# Fitting a minibinder to a helical surface of rings and charges

A protein surface that mixes oily and charged side chains poses an awkward chemical problem. A binder has to shield the oily parts from water while leaving every charge either solvated or paired. The site considered here, on a DUF6973 domain-containing protein from Bergeyella zoohelcum, was such a mixture, with aromatic and aliphatic residues lying beside an arginine and several lysines.

Target sequence: MQSLKDIFQALFSLHPKQLFQLVRLGIQHPLLCILTWYATFIAYRKASKIYPKKHSKNGKENAFRHALWTSMIANFCTKVTSPQKAMDFSKKATDLHEDLFPNTPLQRAMDLHNNQIGLMVFQRILKGVHRQFIEKQFLIDELQKMLPNAQLVRNLDEIKGNEMIYIEKS

Starting minibinder, 64 residues: MSEFEEIKELLKKTKENVSDDPIVNYISAFVFTALLFFAAAQDDDIDDDEIEEAFFDVLETFGL

Co-folded model of the target and the binder:
Amino acid sequence: MQSLKDIFQALFSLHPKQLFQLVRLGIQHPLLCILTWYATFIAYRKASKIYPKKHSKNGKENAFRHALWTSMIANFCTKVTSPQKAMDFSKKATDLHEDLFPNTPLQRAMDLHNNQIGLMVFQRILKGVHRQFIEKQFLIDELQKMLPNAQLVRNLDEIKGNEMIYIEKS
Amino acid sequence: MSEFEEIKELLKKTKENVSDDPIVNYISAFVFTALLFFAAAQDDDIDDDEIEEAFFDVLETFGL
């Protein structure tokens, strides 16, 4: 109930431009938007089952959740459109989310980087598996293998490379 | 009967009289999706495949 109230309050506090962008996206891509909703739900649910006591917005589990989220949006969308269009939509939708729910500049840069890592993982898997046969577990397994190599960063200049990043030690 | 099962039953009843208006159907799909996710979020024991099946049933019901 509290998270529902928080979402509702955030939507009502949106600047008119941000609200227009959200509505326009839903009108232009109704199926991809509802698939994104499902991808968001299932990525969160899967990540919460894997890391059930991790609530930090800044730790490795947050990095995993963001990368899984973007890769799942791309994966669900690629079942109904080309892989490039699916990745473009995933980037567009997740960039919009990061703009709607502002964090510190470092947290935003972290989240955008980890979102990009999710797309990179999706592309990697796509090289070896036809888009219709990519399973959710393939994404989860690859990201779990990568997570031990995630890099602790303390400032914007340190955000680089092809590993997930986090800003808070556990 | 759980809330998740109640929502699935409501969807079955809704299938009997689905609107011809594509805007109504899009809104209906969003509402049912939100209800399913809310119910599933409160119950970790619901199988993820069952959630997915219900979600795609919503899409099919409303023509998405």
């Amino acid at each position: 109930m509290q998270s529902l109230k928080d979402i509702f309050q955030a939507l009502f506090s949106l600047h008119p431009k941000q609200l227009f962008q959200l509505v326009r996206l839903g009108i232009q891509h109704p199926l991809l938007c509802i698939l994104t909703w499902y991808a968001t739900f299932i990525a969160y649910r899967k990540a919460s089952k894997i890391y059930p006591k991790k609530h930090s917005k800044n730790g490795k589990e947050n990095a995993f959740r963001h990368a899984l989220w973007t890769s799942m949006i791309a994966n669900f969308c690629t079942k109904v459109t080309s892989p490039q269009k699916a990745m473009d939509f995933s980037k567009k939708a997740t960039d919009l989310h990061e703009d709607l729910f502002p964090n510190t500049p470092l947290q935003r840069a972290m989240d955008l980087h980890n979102n990009q890592i999710g797309l990179m993982v999706f592309q990697r898997i796509l090289k070896g598996v036809h888009r219709q046969f990519i399973e959710k577990q393939f994404l989860i397994d690859e990201l779990q293998k990568m997570l031990p190599n995630a890099q602790l960063v303390r400032n914007l200049d340190e955000i680089k490379g092809n590993e997930m990043i986090y800003i808070e030690k556990s | 009967m759980s809330e998740f099962e109640e929502i699935k039953e409501l969807l079955k009843k809704t299938k009997e009289n689905v609107s011809d208006d594509p805007i109504v159907n899009y809104i209906s799909a969003f509402v049912f999706t939100a209800l399913l996710f809310f119910a599933a979020a409160q119950d970790d024991d619901i199988d993820d495949d069952e959630i997915e099946e219900a979600f795609f049933d919503v899409l099919e019901t409303f023509g998405l």

The binder's second and third helices lay against the target's I34, L35, W37, Y38 and F41, while its acidic residues reached the target's R45, K46, K49 and K136. All structures and binding changes here were computed by a predictive model, not measured. Each variant was made from the current lead, initially the starting design, and compared with it.

## Variant 1: F55->W

Binder F55, on helix 3, rested against the target's I34, L35 and Y38. In the prediction, replacing it with tryptophan appeared to compromise binding. No reliable bound arrangement emerged, so the cause is a guess, but the double ring may have been too bulky for that spot.

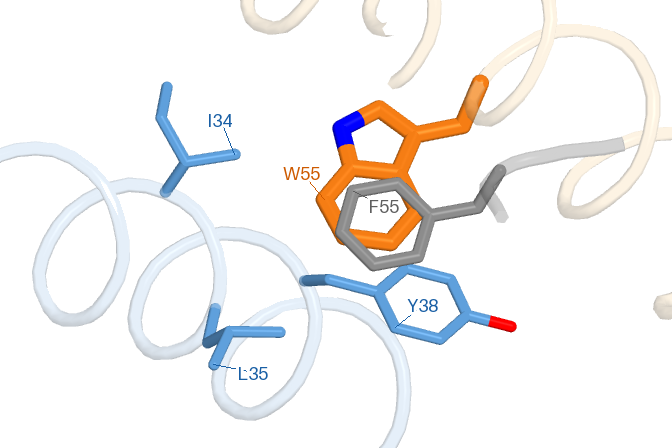
Binder F55->W beside target I34, L35 and Y38, with the old side chain gray, the new one orange and target residues blue. These views use one predicted model apiece and draw its polar contacts as dashes; the discussion ignores those that don't recur across predictions.

## Variant 2: F38->R and A40->R

On helix 2, binder F38 had no steady partner, while A40 touched target F41 and made a backbone hydrogen bond with target R45. The two arginines were expected to lower affinity sharply. The binder could not be placed with confidence. Added positive charge near target R45 and K49 could have been repulsive, though neither replacement was tested alone.

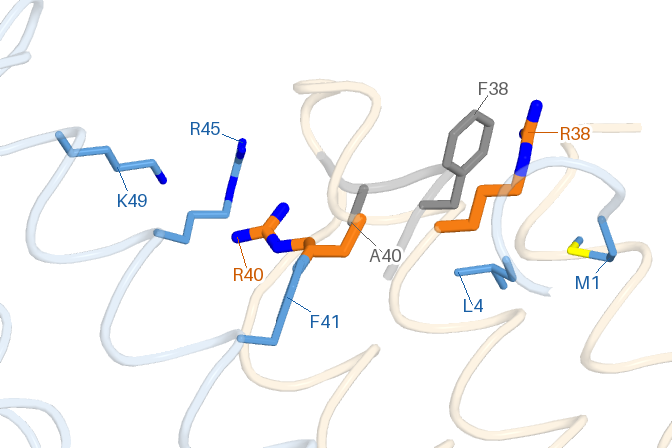
Binder A40->R and F38->R with target M1, L4, F41, R45 and K49.

## Variant 3: A41->L and F55->L

Binder A41, on helix 2, only grazed target F41 and R45, whereas binder F55 covered target I34, L35 and Y38. With leucine at both positions, the design was predicted to bind far more loosely. Its placement was uncertain. Losing the broad ring at 55, crowding at 41, or both could have been responsible.

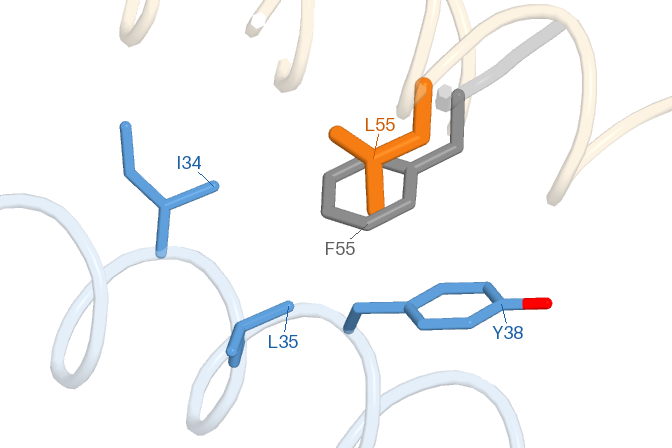
Binder F55->L beside target I34, L35 and Y38.

## Variant 4: F37->Y and F38->I

Binder F37, on helix 2, sat among the target's W37, Y38 and F41, while its neighbor F38 made no lasting contact. The computed effect of these replacements on binding was detrimental. There was no trustworthy structure to inspect, but tyrosine lengthens an already large side chain, which might have fitted poorly among the target's rings.

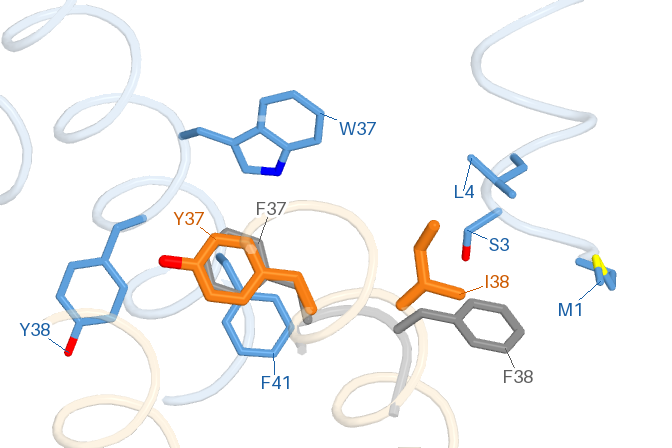
Binder F37->Y and F38->I with target residues including W37, Y38 and F41.

## Variant 5: F30->V and D43->E

Binder F30, on helix 2, leaned on target W37, and binder D43, in the following loop, made a backbone hydrogen bond with target R45. As modelled, the pair appeared to be neutral, and it was not carried forward.

V30 still reached target W37, suggesting that a ring was unnecessary there. E43 only brushed target R45, while binder Y26 gained a hydrogen bond to the backbone of target P30. The gain and loss may have cancelled.

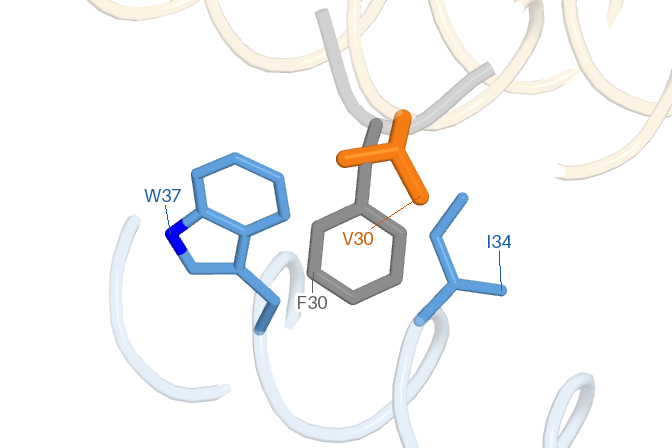
Binder F30->V beside target I34 and W37.

## Variant 6: F30->Y and L59->R

Binder F30 touched target W37, and binder L59, on helix 3, touched target I34. These replacements were expected to lower affinity for the target. The prediction did not settle on a complex. Both introduced polar groups beside hydrophobic surface, where shedding water could have been costly.

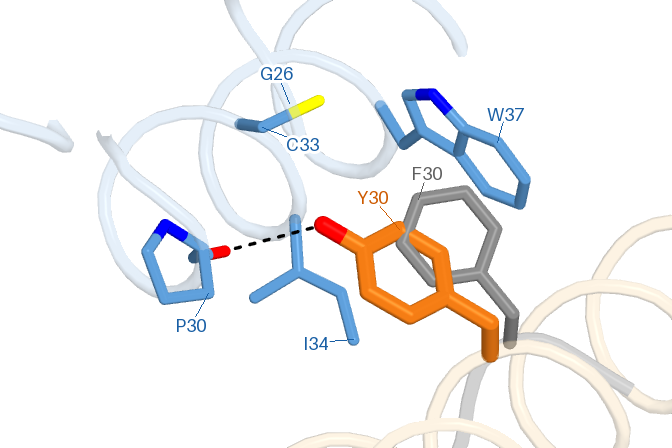
Binder F30->Y with target G26, P30, C33, I34 and W37.

## Variant 7: I51->L

Binder I51, on helix 3, lay against target F41 and R45. With leucine there, the design was predicted to bind more tightly, and it became the current lead.

L51 now met target Y38. Next to it, binder E52 gained a backbone hydrogen bond with that tyrosine and a contact with target F76. Leucine is the same size as isoleucine but branches farther from the backbone and favors helices more, which may have let helix 3 settle into a better fit.

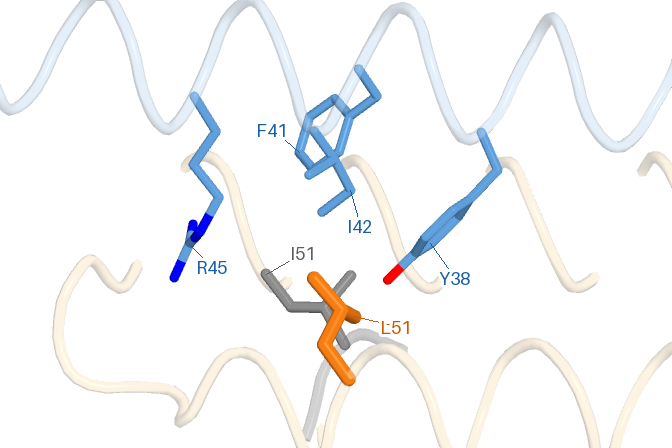
Binder I51->L among target Y38, F41, I42 and R45.

## Variant 8: I7->V and F56->K

Binder I7, on helix 1, had no stable contact with the target. In the current lead, F56 on helix 3 touched target L35 and F76. The predicted effect of the pair on binding was unfavorable.

Neither new residue engaged the target steadily. Binder D48 also lost its salt bridge to target K49, and binder E52 lost touch with target F76. Removing the ring at 56 seems the likelier cause, although it was not isolated.

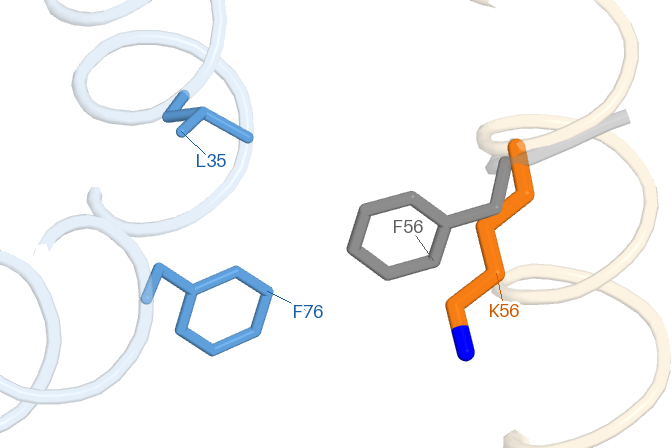
Binder F56->K beside target L35 and F76.

## Variant 9: T33->S and L51->K

Binder T33, on helix 2, contacted target W37, and binder L51 contacted target Y38. In the calculation, these replacements appeared to compromise binding severely. No dependable pose resulted. Lysine at 51 would have traded a hydrophobic contact for a positive charge near target R45 and K49, while serine at 33 gave up a methyl group.

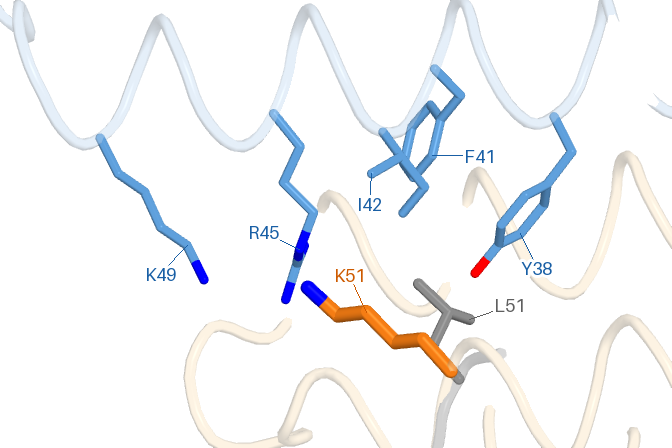
Binder L51->K, laid onto the earlier design's pose, with target Y38, F41, I42, R45 and K49.

## Variant 10: D43->E and F55->K

Binder D43 made its backbone hydrogen bond with target R45, and binder F55 spanned target I34, L35 and Y38. Changing both was expected to lower affinity greatly. The binding geometry was unresolved. Since D43->E had been tolerated in variant 5, suspicion falls mainly on putting lysine against a hydrophobic patch.

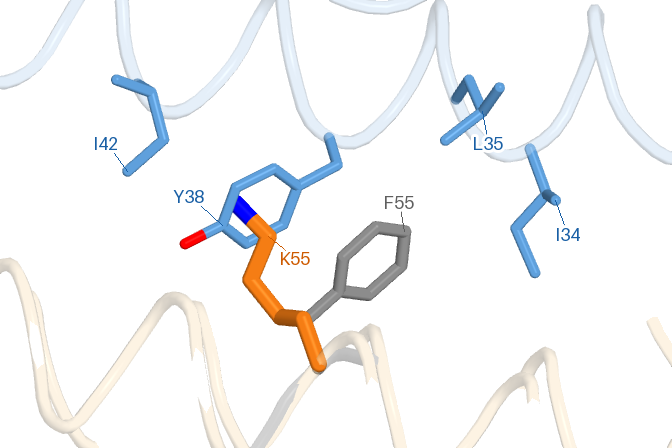
Binder F55->K, overlaid on the earlier design's pose, with target I34, L35, Y38 and I42.

## Variant 11: T33->W and L64->M

Binder T33 sat against target W37, and L64, at the binder's tail, against target I34. This variant was predicted to hold the target much more loosely. It had no convincing docked position. Methionine is a modest change from leucine, so crowding by the much larger tryptophan is the more plausible explanation.

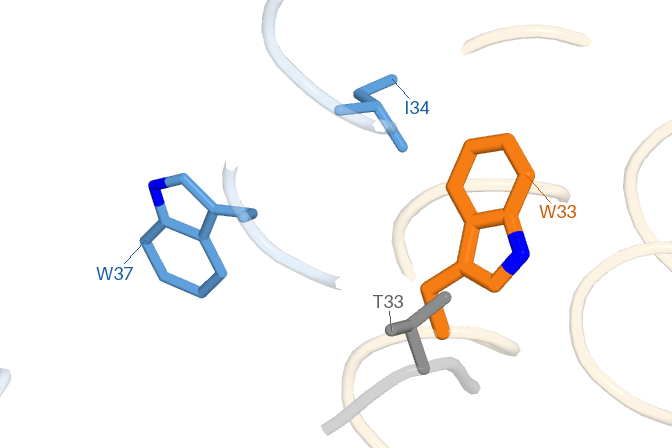
Binder T33->W beside target I34 and W37.

## Variant 12: A34->P and F56->I

Binder A34, within helix 2, touched target W37, while binder F56 reached target L35 and F76. The modelled effect on binding was strongly detrimental. No contacts could be read with confidence. Proline lacks the backbone NH that a helix uses and may have distorted helix 2, while isoleucine offered less reach than phenylalanine.

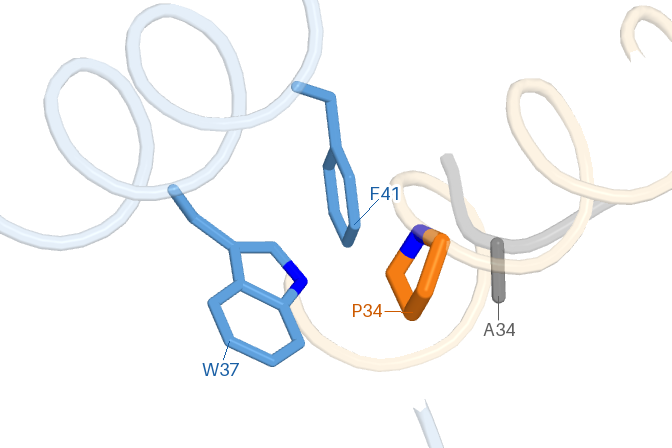
Binder A34->P beside target W37 and F41.

## Variant 13: F37->T and E52->D

Binder F37 nestled among target W37, Y38 and F41. Binder E52 made a backbone hydrogen bond with target Y38, touched target F76 and formed a salt bridge with target K136. In the prediction, the two smaller residues appeared to boost binding greatly, and this variant became the current lead.

T37 hydrogen-bonded to target W37 while still touching the other two rings. D52 kept the salt bridge and backbone bond, and added both packing and another hydrogen bond with target Y38. The surroundings shifted too: binder T33 moved from target W37 to Y38, binder A41 met target F41, and target I34 gained binder Y26 while losing binder L59 and L64.

Tryptophan and tyrosine each carry a polar group on the ring, and short polar side chains may have satisfied these while allowing a closer fit. The credit belongs to the pair.

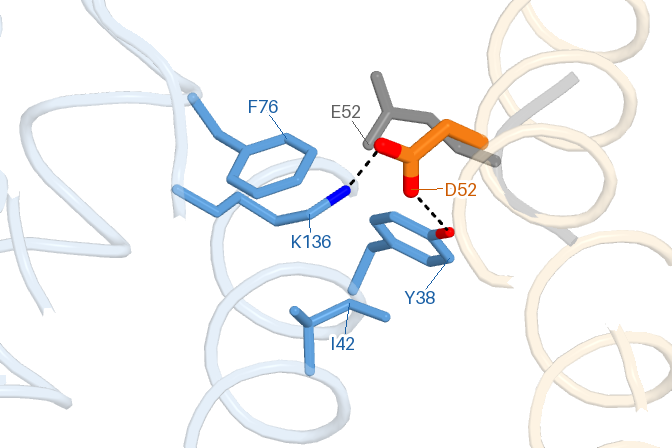
Binder E52->D with target Y38, I42, F76 and K136.

## Variant 14: D52->Y

Binder D52 held target Y38 through packing and hydrogen bonds, and paired with target K136. Tyrosine in its place was expected to lower affinity steeply. The complex could not be modelled reliably, but this lone replacement removed the charge needed for the salt bridge and added a ring where there was probably little room.

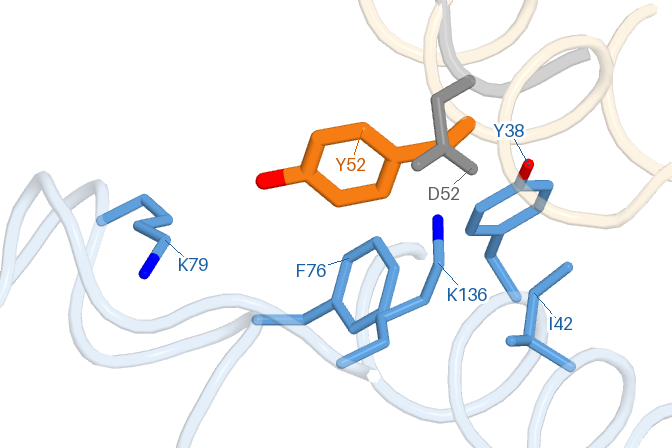
Binder D52->Y, laid onto the earlier design's pose, with target Y38, I42, F76, K79 and K136.

## Variant 15: D52->P and F55->H

Binder D52 linked target Y38 and K136, and binder F55 lay across target I34, L35 and Y38. With proline and histidine, the design was predicted to bind far more weakly. Its position on the target remained unclear. Proline removed the acid and may have bent helix 3, while histidine offered the oily patch a smaller, more polar ring.

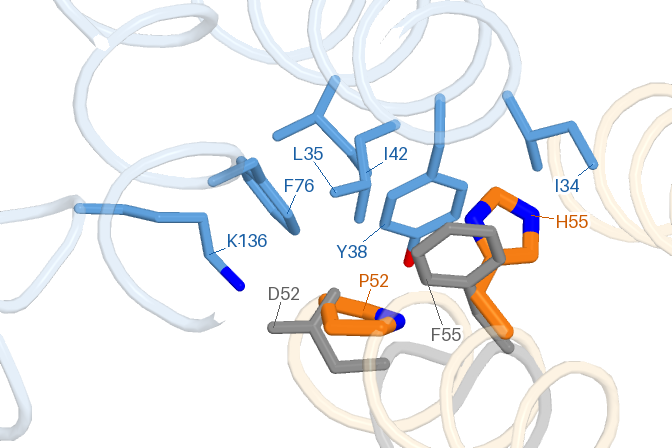
Binder F55->H and D52->P, overlaid on the earlier design's pose, with target I34, L35, Y38, I42, F76 and K136.

## Variant 16: Y26->F and F55->L

Binder Y26, on helix 2, touched target P30 and I34, while binder F55 touched target I34, L35 and Y38. The computed effect of these replacements on binding was heavily detrimental.

F26 kept both partners, but L55 retained only target Y38. Binder F56 lost target F76, although binder L59 regained target I34. Together with variant 3, this suggests that leucine covered too little of the patch, though F55->L was never tried alone and the lost hydroxyl at 26 could also have mattered.

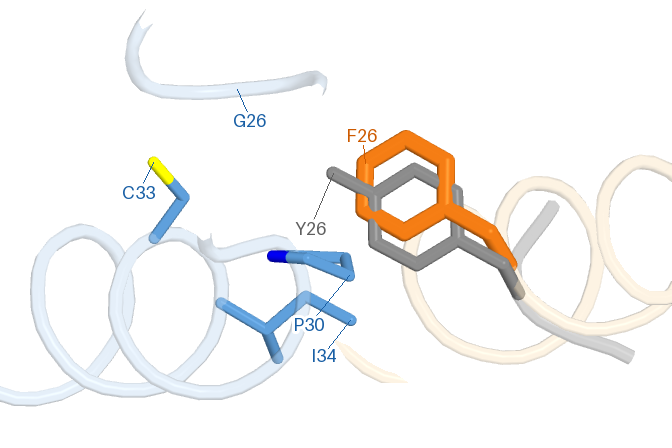
Binder Y26->F with target G26, P30, C33 and I34.

## Variant 17: A34->L and D48->E

In the current lead, binder A34 scarcely reached target W37, and D48, on helix 3, formed salt bridges with target R45, K46 and K49. As modelled, the two longer residues appeared to boost binding, and both were carried forward.

L34 rested against target W37. E48 lay along target I42 and K46, keeping the bridges to R45 and K46 and exchanging K49 for K136. A backbone hydrogen bond with target R45 passed from binder A40 to D43. Extra reach probably filled gaps, but the two contributions could not be separated.

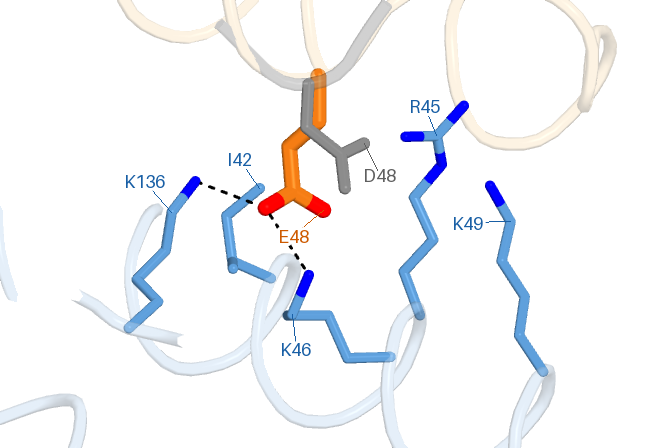
Binder D48->E among target I42, R45, K46, K49 and K136.

## Variant 18: Y26->N and A41->Y

Binder Y26 covered target P30 and I34, and binder A41 sat against target F41. These replacements were expected to lower affinity substantially, and they were not kept. No credible bound structure was found. Asparagine may have left hydrophobic surface uncovered, while tyrosine may have overfilled a space suited to alanine.

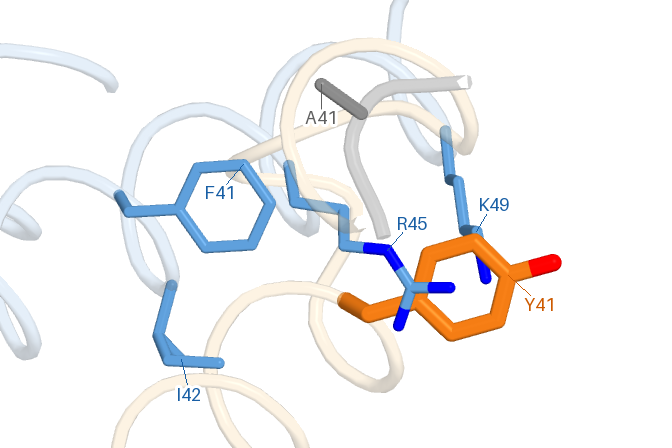
Binder A41->Y, laid onto the earlier design's pose, with target F41, I42, R45 and K49.

## The final design and what this target wants

The best design was variant 17, carrying A34->L, F37->T, D48->E, I51->L and E52->D. It was predicted to bind far better than the start, with a confidently modelled interface.

Final sequence: MSEFEEIKELLKKTKENVSDDPIVNYISAFVFTLLLTFAAAQDDDIDEDELDEAFFDVLETFGL

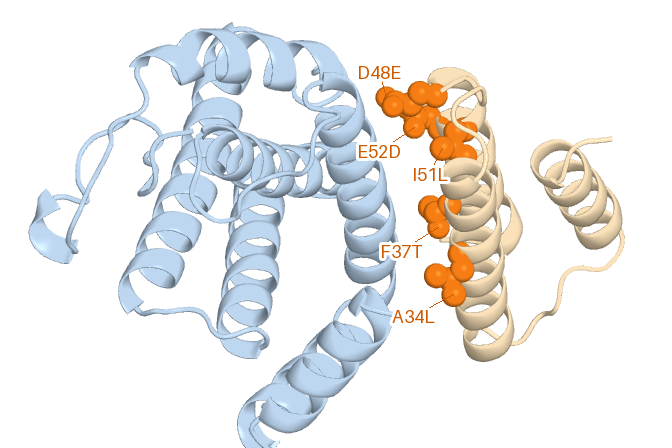
The whole final complex, with the target pale blue, the binder pale orange and side chains that differ from the start as orange spheres.

The predictions favor a binder that surrounds target Y38. On helix 3, that means leucine at 51, aspartate at 52, which also pairs with target K136, and phenylalanine at 55. Every variant that replaced binder F55 fared worse, although only tryptophan was tested alone. Binder Y26, F56 and L59 extend the hydrophobic cover over target P30, I34, F76 and L31.

On helix 2, the predictions favor leucine at 34 to lie against target W37, threonine at 37 to hydrogen-bond with it, and small residues at 40 and 41 facing target F41. Toward the target's basic cluster, they favor glutamate at 48, supported by backbone hydrogen bonds between the binder's loop and target R45. The choices at 37 and 52, like those at 34 and 48, were gained as pairs.

The predictions argue against positive charges facing the oily patch or the basic cluster, prolines within the contacting helices, and bulky rings at binder positions 33, 41 and 52. Most of those warnings come from double replacements, and the most direct is against trading the acid at 52 for tyrosine.